Side-chain edits in a minibinder against a fructose PTS IIA component

The starting design was a 69-residue minibinder that laid two helices across a mostly helical patch of its target, the PTS system fructose subfamily IIA component from Bacillota. All structures here were computed, and whether an edit helped or hurt binding was a prediction that no measurement checked.

Target sequence: MKSFKRGCEFILEKENLPYIILLTHGNWGQELIKSAEMICGTLKNVYAFPLQPAQSTNDYMVNIESVVKTAPKGSIIIADLFRGTTSNIAAAISAKYDVIALSGLNIAMLIEANEYRTKYKGEELSEKLIEKATENCKNIGKILRESKYLMK

Starting binder sequence: SIIAMIRRKIRGFEGLVASSRDQLSDAQAAYAKSGSEHDRQIVSKLKGDLGVALAGRQENQDKLAVELS

Predicted complex (target, then binder):
């Protein structure tokens, strides 16, 4: 029965959806979530941790750990850029907990993380997300200038 | 093995310690030049980052000692 199967699947929705944890300098991670939701709908189990200018590293880590300690296997922590406190804490947490850690957060990486967090795990997931994020970084002006639109 | 896994974690934290020290050194030089509150806050954070890395290394060194005993 199709409706019964759909009902059973709905009732048995994945309880342990892997977390996506965003580490950003300042508040922009929360706005990034809102922007991504404009594109792909509601994002469940996505948490933003803004690093404030005067915030101590230890306080920042404690806040993140309060969520990470409950994170299902396959959860993902993503820092805004490589080097600095967000990436340093992402590295430390990934060594302590069963989560992968990436840097280079942008809207494409968040959208792809949401798509692939249930399909891949561990280093395979890490490699897939880096590949997708890299593919999304284009020199649009060069692509346009090299188009065949001006062929004669 | 468990011992091999712990040793890999120790090496990972050793790398993070080295990177955190390098970052801290750069930030201390910038603060020495500027004297700004902005640079002071960066130095303060990076000292904390180094502390976190050192603690992670120590924790795994202790675990290794238990496994080898």
């Amino acid at each position: 029965m199709k409706s019964f199967k759909r009902g059973c699947e709905f009732i048995l929705e994945k309880e342990n959806l892997p977390y996506i944890i965003l580490l950003t300098h300042g508040n922009w991670g929360q706005e990034l979530i809102k922007s991504a939701e404009m594109i792909c709908g509601t994002l469940k189990n996505v948490y933003a941790f803004p690093l404030q200018p005067a915030q101590s590293t230890n306080d920042y880590m404690v806040n993140i750990e309060s969520v990470v300690k409950t994170a299902p296997k396959g959860s993902i922590i993503i820092a805004d850029l490589f080097r600095g406190t967000t990436s340093n804490i992402a590295a430390a947490i990934s060594a302590k907990y069963d989560v992968i850690a990436l840097s280079g957060l942008n809207i494409a990486m968040l959208i792809e993380a949401n798509e692939y967090r249930t399909k891949y795990k561990g280093e395979e997931l890490s490699e897939k997300l880096i590949e997708k994020a890299t593919e999304n970084c284009k020199n649009i002006g060069k692509i346009l200038r090299e188009s065949k639109y001006l062929m004669k | 093995s468990i011992i091999a896994m712990i040793r890999r974690k120790i090496r990972g934290f050793e790398g993070l310690v080295a990177s955190s020290r390098d970052q801290l050194s750069d930030a201390q030089a910038a603060y020495a030049k500027s004297g700004s509150e902005h640079d002071r806050q960066i130095v303060s954070k990076l000292k904390g980052d180094l502390g976190v890395a050192l603690a992670g290394r120590q924790e795994n060194q202790d675990k290794l000692a238990v496994e080898l005993s």

On the binder's first helix, Phe13 rested against target Ala92 and Ala95, and Leu16 against target Ala91 and Ala92. Further along, binder Asp22 and Asp26 formed salt bridges with Arg83 in a target loop. Binder Gln23 lay against the same arginine and hydrogen bonded to target Asn88 and the backbone of Gly84.

On the second helix, binder Lys45 touched target Leu51, hydrogen bonded to the backbone of target Pro53 and Gln55, and used its own backbone to bond to target Thr57. Binder Asp49 made hydrogen bonds to target Thr57, Thr85 and Asn88, while binder Val52 sat against target Met61 and Ile89. Each variant below carried one binder edit and was compared with the template, meaning the best design up to that point.

1. Asp49→Leu ranked far lower than the starting design. On the second helix, the aspartate had nestled against target Thr85 and Asn88, hydrogen bonding to them and to Thr57. Leucine is similar in size but cannot accept hydrogen bonds, so it probably left those polar groups without a partner. The variant could not be placed reliably on the target, and Asp49 stayed.

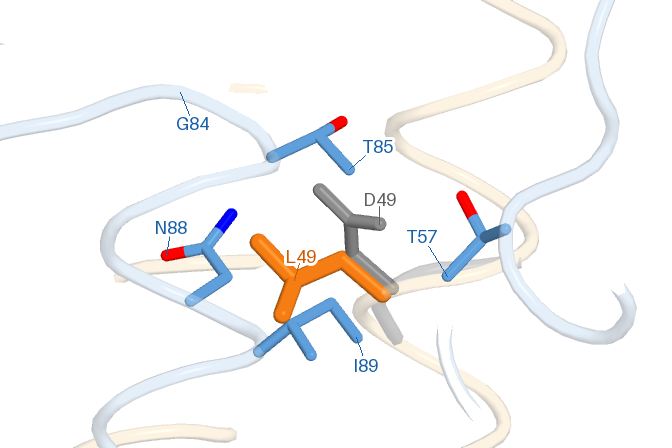
Binder edit Asp49→Leu laid onto the earlier design's pose, with the old side chain in gray, the new one in orange, and target Thr57, Gly84, Thr85, Asn88 and Ile89 in blue. Dashes in these pictures mark polar contacts in a single prediction; the text goes by what most predictions agree on, which may be fewer bonds.

2. With Asp26→Phe, the binder was predicted to bind much more weakly. This first-helix aspartate had paired with target Arg83. An aromatic ring can stack on arginine, but no dependable model of the complex emerged to suggest that it did here. Loss of the charge pairing was the likeliest cause, and the template was unchanged.

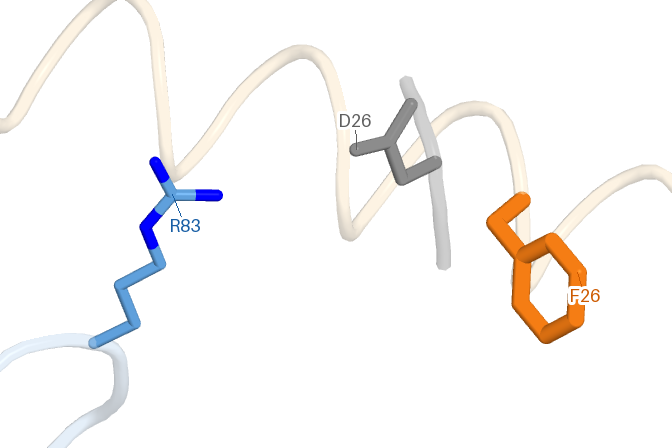
Binder edit Asp26→Phe beside target Arg83.

3. Gly48→Gln was superior by the score. The glycine, on the second helix, had only grazed target Thr57, whereas glutamine lay against Ser56 and hydrogen bonded to the Thr57 backbone. Nearby, binder Lys45 picked up a contact with target Thr85 while giving up its contact with Leu51 and its backbone bond to Thr57. The gain may have come from the new hydrogen bond, from glutamine's greater preference for a helix, or from both. This variant became the template.

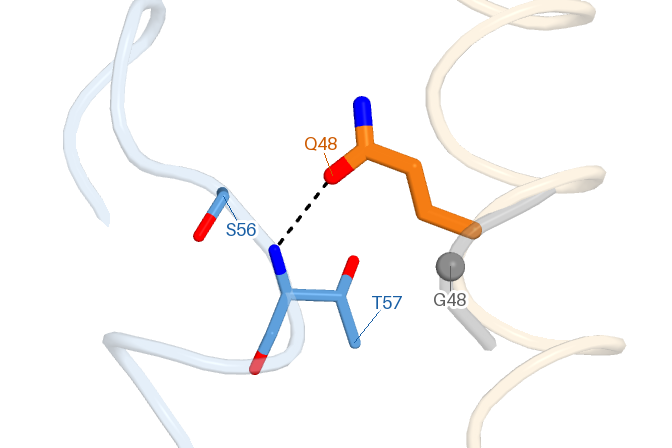
Binder edit Gly48→Gln with target Ser56 and Thr57.

4. Lys45→Ser ranked lower than the new template. The lysine had stretched from the second helix to the backbone of target Pro53 and Gln55, and also leaned on Thr85. Exposed carbonyls in a loop are good partners for a lysine's amino group, and serine was presumably too short to reach them. Its own contacts were uncertain because the variant had no trustworthy placement, and Lys45 was retained.

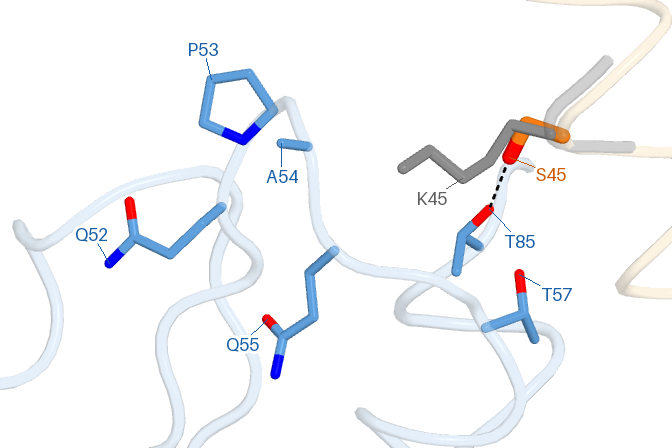
Binder edit Lys45→Ser among target Gln52, Pro53, Ala54, Gln55, Thr57 and Thr85.

5. The Gln48→Asn variant was far inferior by the score. Asparagine keeps the amide but holds it one methylene closer to the binder's helix. That may have put target Ser56 and the Thr57 backbone out of reach, and asparagine also favors helices less than glutamine does. The modelled complex was too uncertain to check either idea, and Gln48 remained.

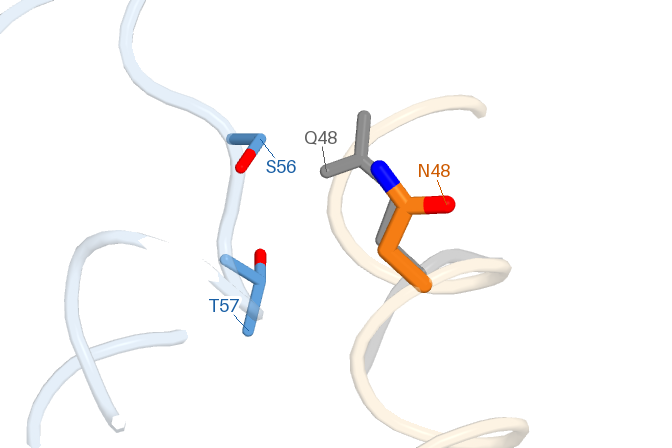
Binder edit Gln48→Asn next to target Ser56 and Thr57.

6. Much weaker binding was predicted for Lys9→Ile. This first-helix lysine had only brushed target Ala95 and Lys96, and the variant gave no reliable binding geometry, so the contacts did not explain the size of the drop. The template kept Lys9.

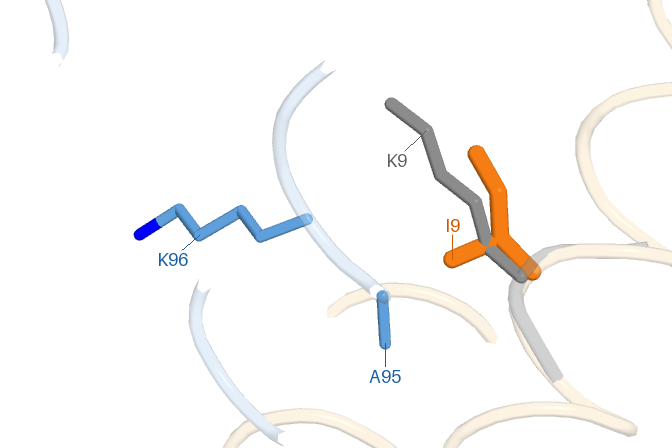
Binder edit Lys9→Ile overlaid on the earlier design's pose, with target Ala95 and Lys96.

7. Gln48→Tyr ranked far lower and was dropped. A bulky, rigid ring replaced the flexible amide that had fitted against target Ser56 and bonded to the Thr57 backbone. Where the ring went could not be established. Taken with glycine and asparagine, the result suggested that this site suits a slender side chain with enough length to bring a polar tip to the target's main chain.

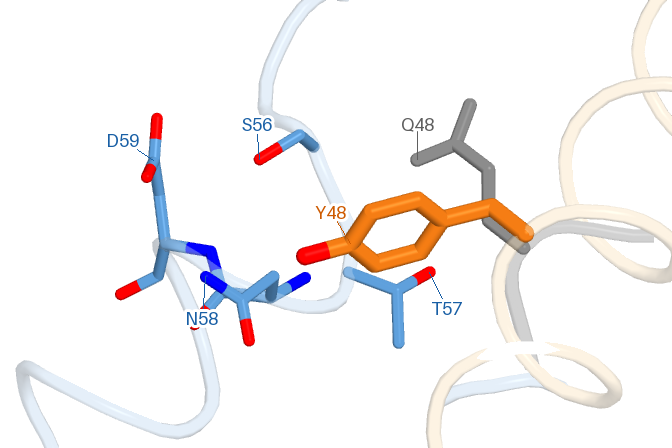
Binder edit Gln48→Tyr overlaid on the earlier design's pose, with target Ser56, Thr57, Asn58 and Asp59.

8. After Gln23→Asp, the design was predicted to bind far more weakly. From the first helix, glutamine had lain along target Arg83 and hydrogen bonded to Asn88 and the Gly84 backbone. An acid near arginine can look attractive, but aspartate is shorter, lacks a hydrogen bond donor, and would add negative charge beside binder Asp22 and Asp26. Any of these could have contributed, although no credible pose was available to tell them apart. Gln23 stayed.

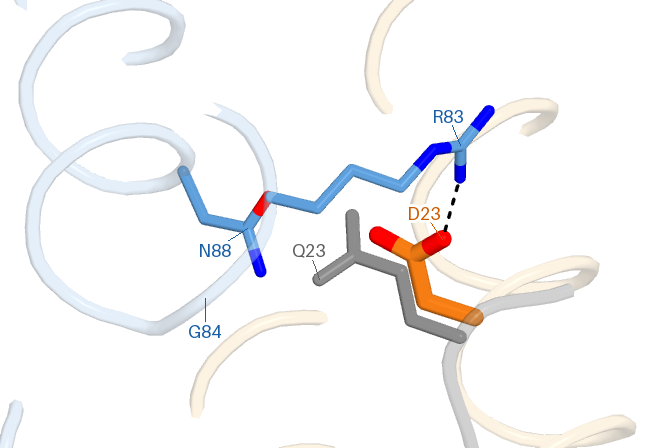
Binder edit Gln23→Asp with target Arg83, Gly84 and Asn88.

9. Val52→Ile ranked about level with the template. There, the second-helix valine touched target Thr57, Met61 and Ile89. Isoleucine kept Thr57 and Met61 but exchanged Ile89 for Asn58. Binder Gln48 also settled against target Thr57, while binder Lys45 came away from target Thr85. The extra carbon seemed to redistribute the packing without improving it, so valine was carried forward.

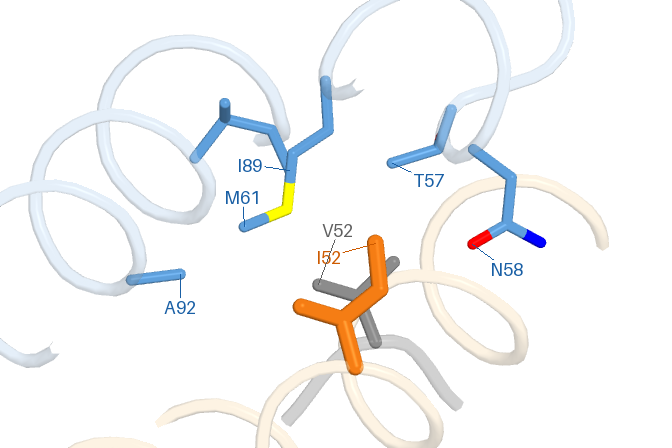
Binder edit Val52→Ile among target Thr57, Asn58, Met61, Ile89 and Ala92.

10. By the score, Glu59→Asp was greatly inferior. The glutamate, on the second helix, had made only marginal contact with target Lys96, and the variant's position on the target was unresolved. Aspartate preserves the charge with less reach and less helix preference, which may have mattered, but the contacts alone did not account for so large a loss. Glu59 was kept.

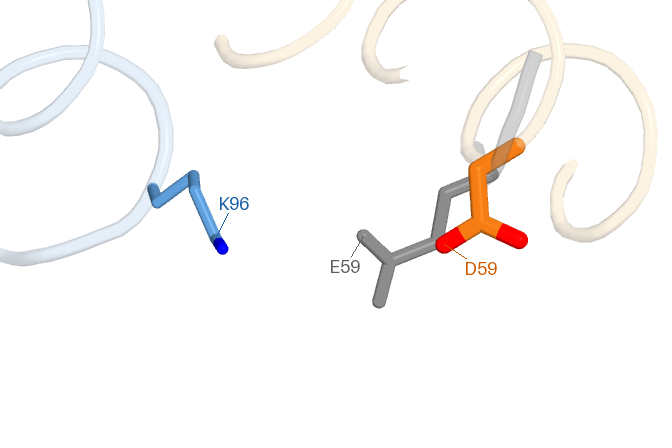
Binder edit Glu59→Asp near target Lys96.

11. Ser20→Gln ranked much lower than the template. The small serine sat on the first helix between binder Leu16 and Gln23, just within reach of target Asn88. A long side chain here might have crowded that asparagine, which also served as a partner for binder Gln23 and Asp49. Without a reliable model this remained a guess, and the edit was discarded.

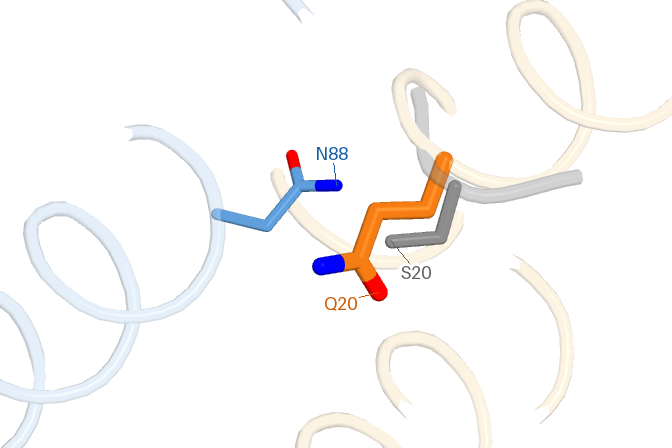
Binder edit Ser20→Gln beside target Asn88.

12. The Leu16→Ala variant was predicted to bind much more weakly. In the template, this first-helix leucine covered target Asn88, Ala91 and Ala92. Alanines on a helix present a low, nonpolar surface, so the partner has to supply the bulk needed to bury it. A methyl group probably fell short, though the variant could not be positioned with confidence. Leu16 remained.

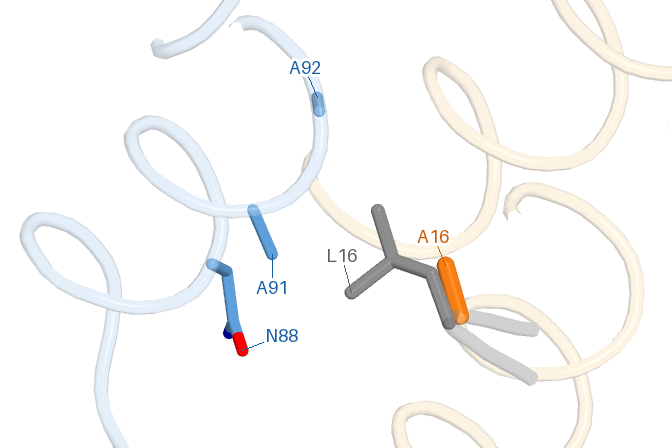
Binder edit Leu16→Ala laid onto the earlier design's pose, with target Asn88, Ala91 and Ala92.

13. Gln23→Leu came out far inferior by the score. Leucine could in principle lie against target Arg83 as glutamine had, but its side chain offers no hydrogen bond to Asn88 or the Gly84 backbone. No convincing complex was obtained. The result suggested that nonpolar bulk was a poor substitute for the amide, and the template did not change.

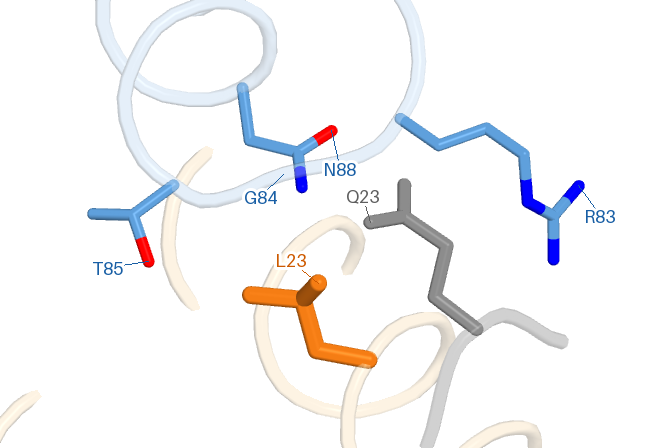
Binder edit Gln23→Leu with target Arg83, Gly84, Thr85 and Asn88.

14. With Ser20→Val, the binder was predicted to bind more tightly. Where serine had scarcely met target Asn88, valine packed against it, and the other contacts were unchanged. A compact, branched side chain apparently filled a small gap that could not accommodate the longer glutamine tried earlier. Val20 joined Gln48 in the template.

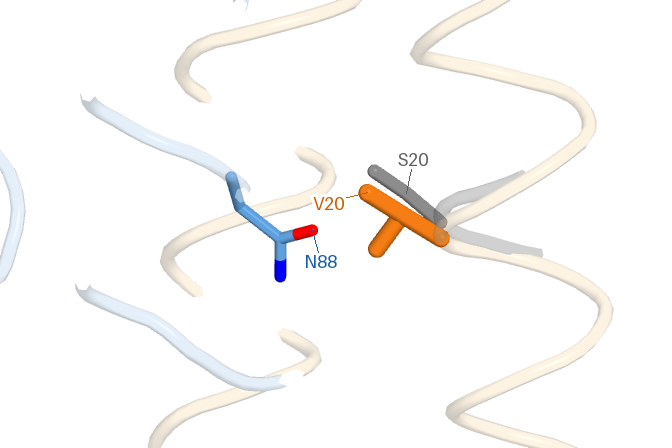
Binder edit Ser20→Val beside target Asn88.

15. Asn60→Phe ranked higher than that template. The second-helix asparagine had made no consistent contact with the target, while phenylalanine rested against Lys96. In addition, binder Glu59 formed a salt bridge with that lysine, and binder Val52 gained contact with target Asn58. Lysine has a long hydrocarbon stem, and the ring may have covered it while steadying the charged tip near the glutamate. Phe60 was carried forward with Val20 and Gln48.

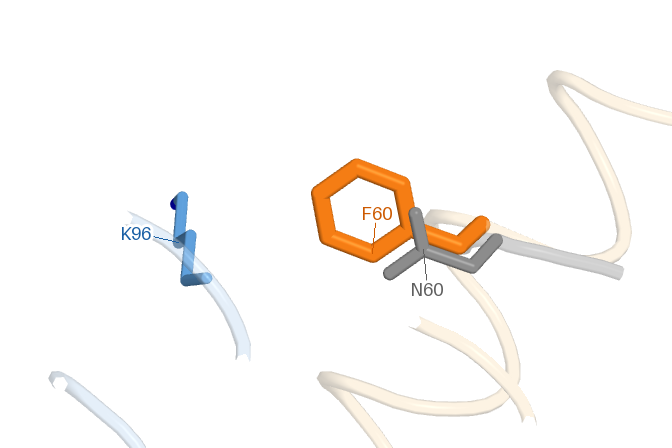
Binder edit Asn60→Phe near target Lys96.

16. Gln23→His was inferior by the score and was not kept. Histidine still lay against target Arg83, but the hydrogen bonds to Asn88 and the Gly84 backbone were gone. On the other helix, binder Lys45 also lost its bond to the backbone of target Pro53. Histidine can donate and accept hydrogen bonds, so the likely problem was geometry, with the rigid ring unable to put its polar atoms where the amide had been.

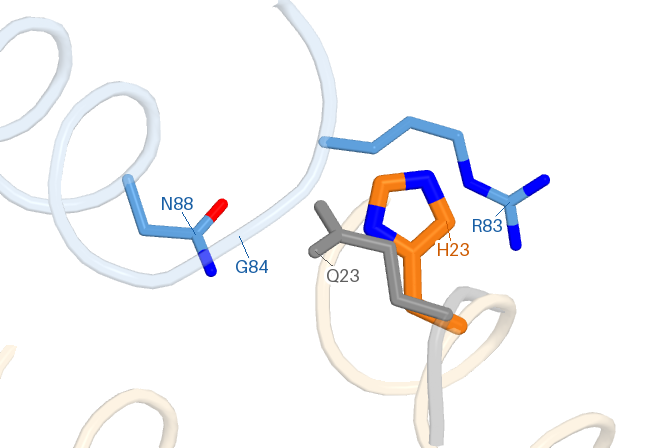
Binder edit Gln23→His among target Arg83, Gly84 and Asn88.

17. Weaker binding was predicted for Gln23→Ala. Alanine hardly reached target Arg83 and made none of glutamine's hydrogen bonds. The salt bridges from binder Asp22 and Asp26 to Arg83 disappeared too, which suggested that a larger side chain at position 23 helps hold the arginine in place. Alanine and histidine were tried on a later template than aspartate and leucine, so their milder losses need not make them better substitutes. Gln23 was retained.

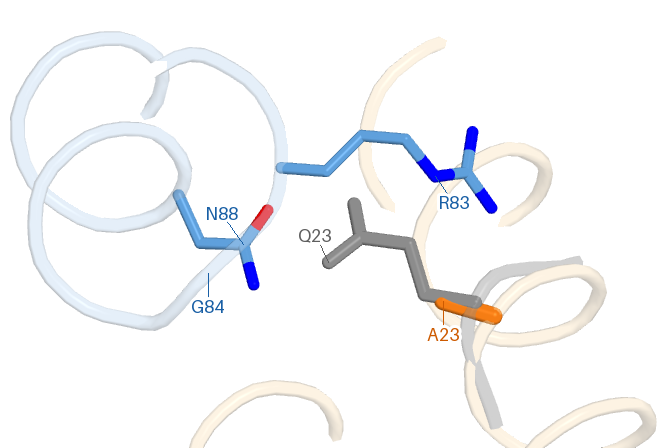
Binder edit Gln23→Ala with target Arg83, Gly84 and Asn88.

The best design overall was variant 15, which combined Gly48→Gln, Ser20→Val and Asn60→Phe. It ranked far higher than the starting design, and its interface was predicted with confidence.

Final binder sequence: SIIAMIRRKIRGFEGLVASVRDQLSDAQAAYAKSGSEHDRQIVSKLKQDLGVALAGRQEFQDKLAVELS

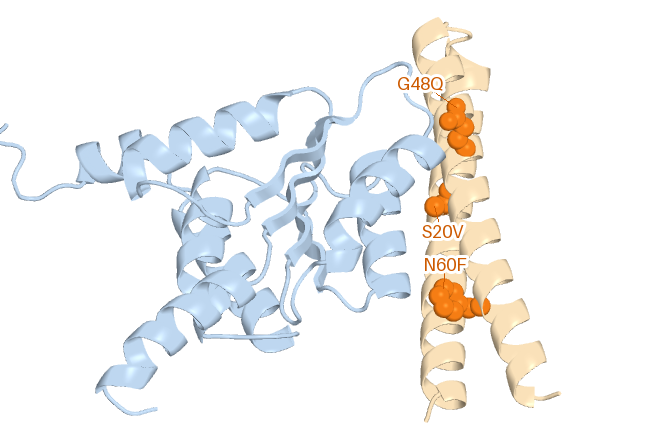
The whole final complex, with the target in pale blue, the binder in pale orange, and the side chains that differ from the start as orange spheres.

For this target, the predictions favored a closely matched polar center. That meant glutamine at binder position 23 for target Arg83, Gly84 and Asn88, aspartate at binder position 49 for target Thr85 and Asn88, and acids at binder positions 22 and 26 for Arg83, although position 22 was never varied. Long polar side chains, binder Lys45 and Gln48, suited the target backbone between Pro53 and Thr57.

Around that center, the models favored nonpolar side chains sized to the space available. Binder Leu16 and the unvaried Phe13 covered the target's alanine patch, a compact Val20 met target Asn88, and either valine or isoleucine served at binder position 52. Target Lys96 was best met by a ring at binder position 60 alongside Glu59, with binder Lys9 hydrogen bonding to its backbone in the final model.

The edits that ranked higher all added contact where the binder had made little or none, though lightly engaged positions were not always safe to change. The predictions argued against replacing hydrogen-bonding or charged contacts with hydrophobic ones, shortening binder Leu16, Gln23, Lys45, Gln48 or Glu59, and placing a long side chain at position 20 or a ring at position 23 or 48.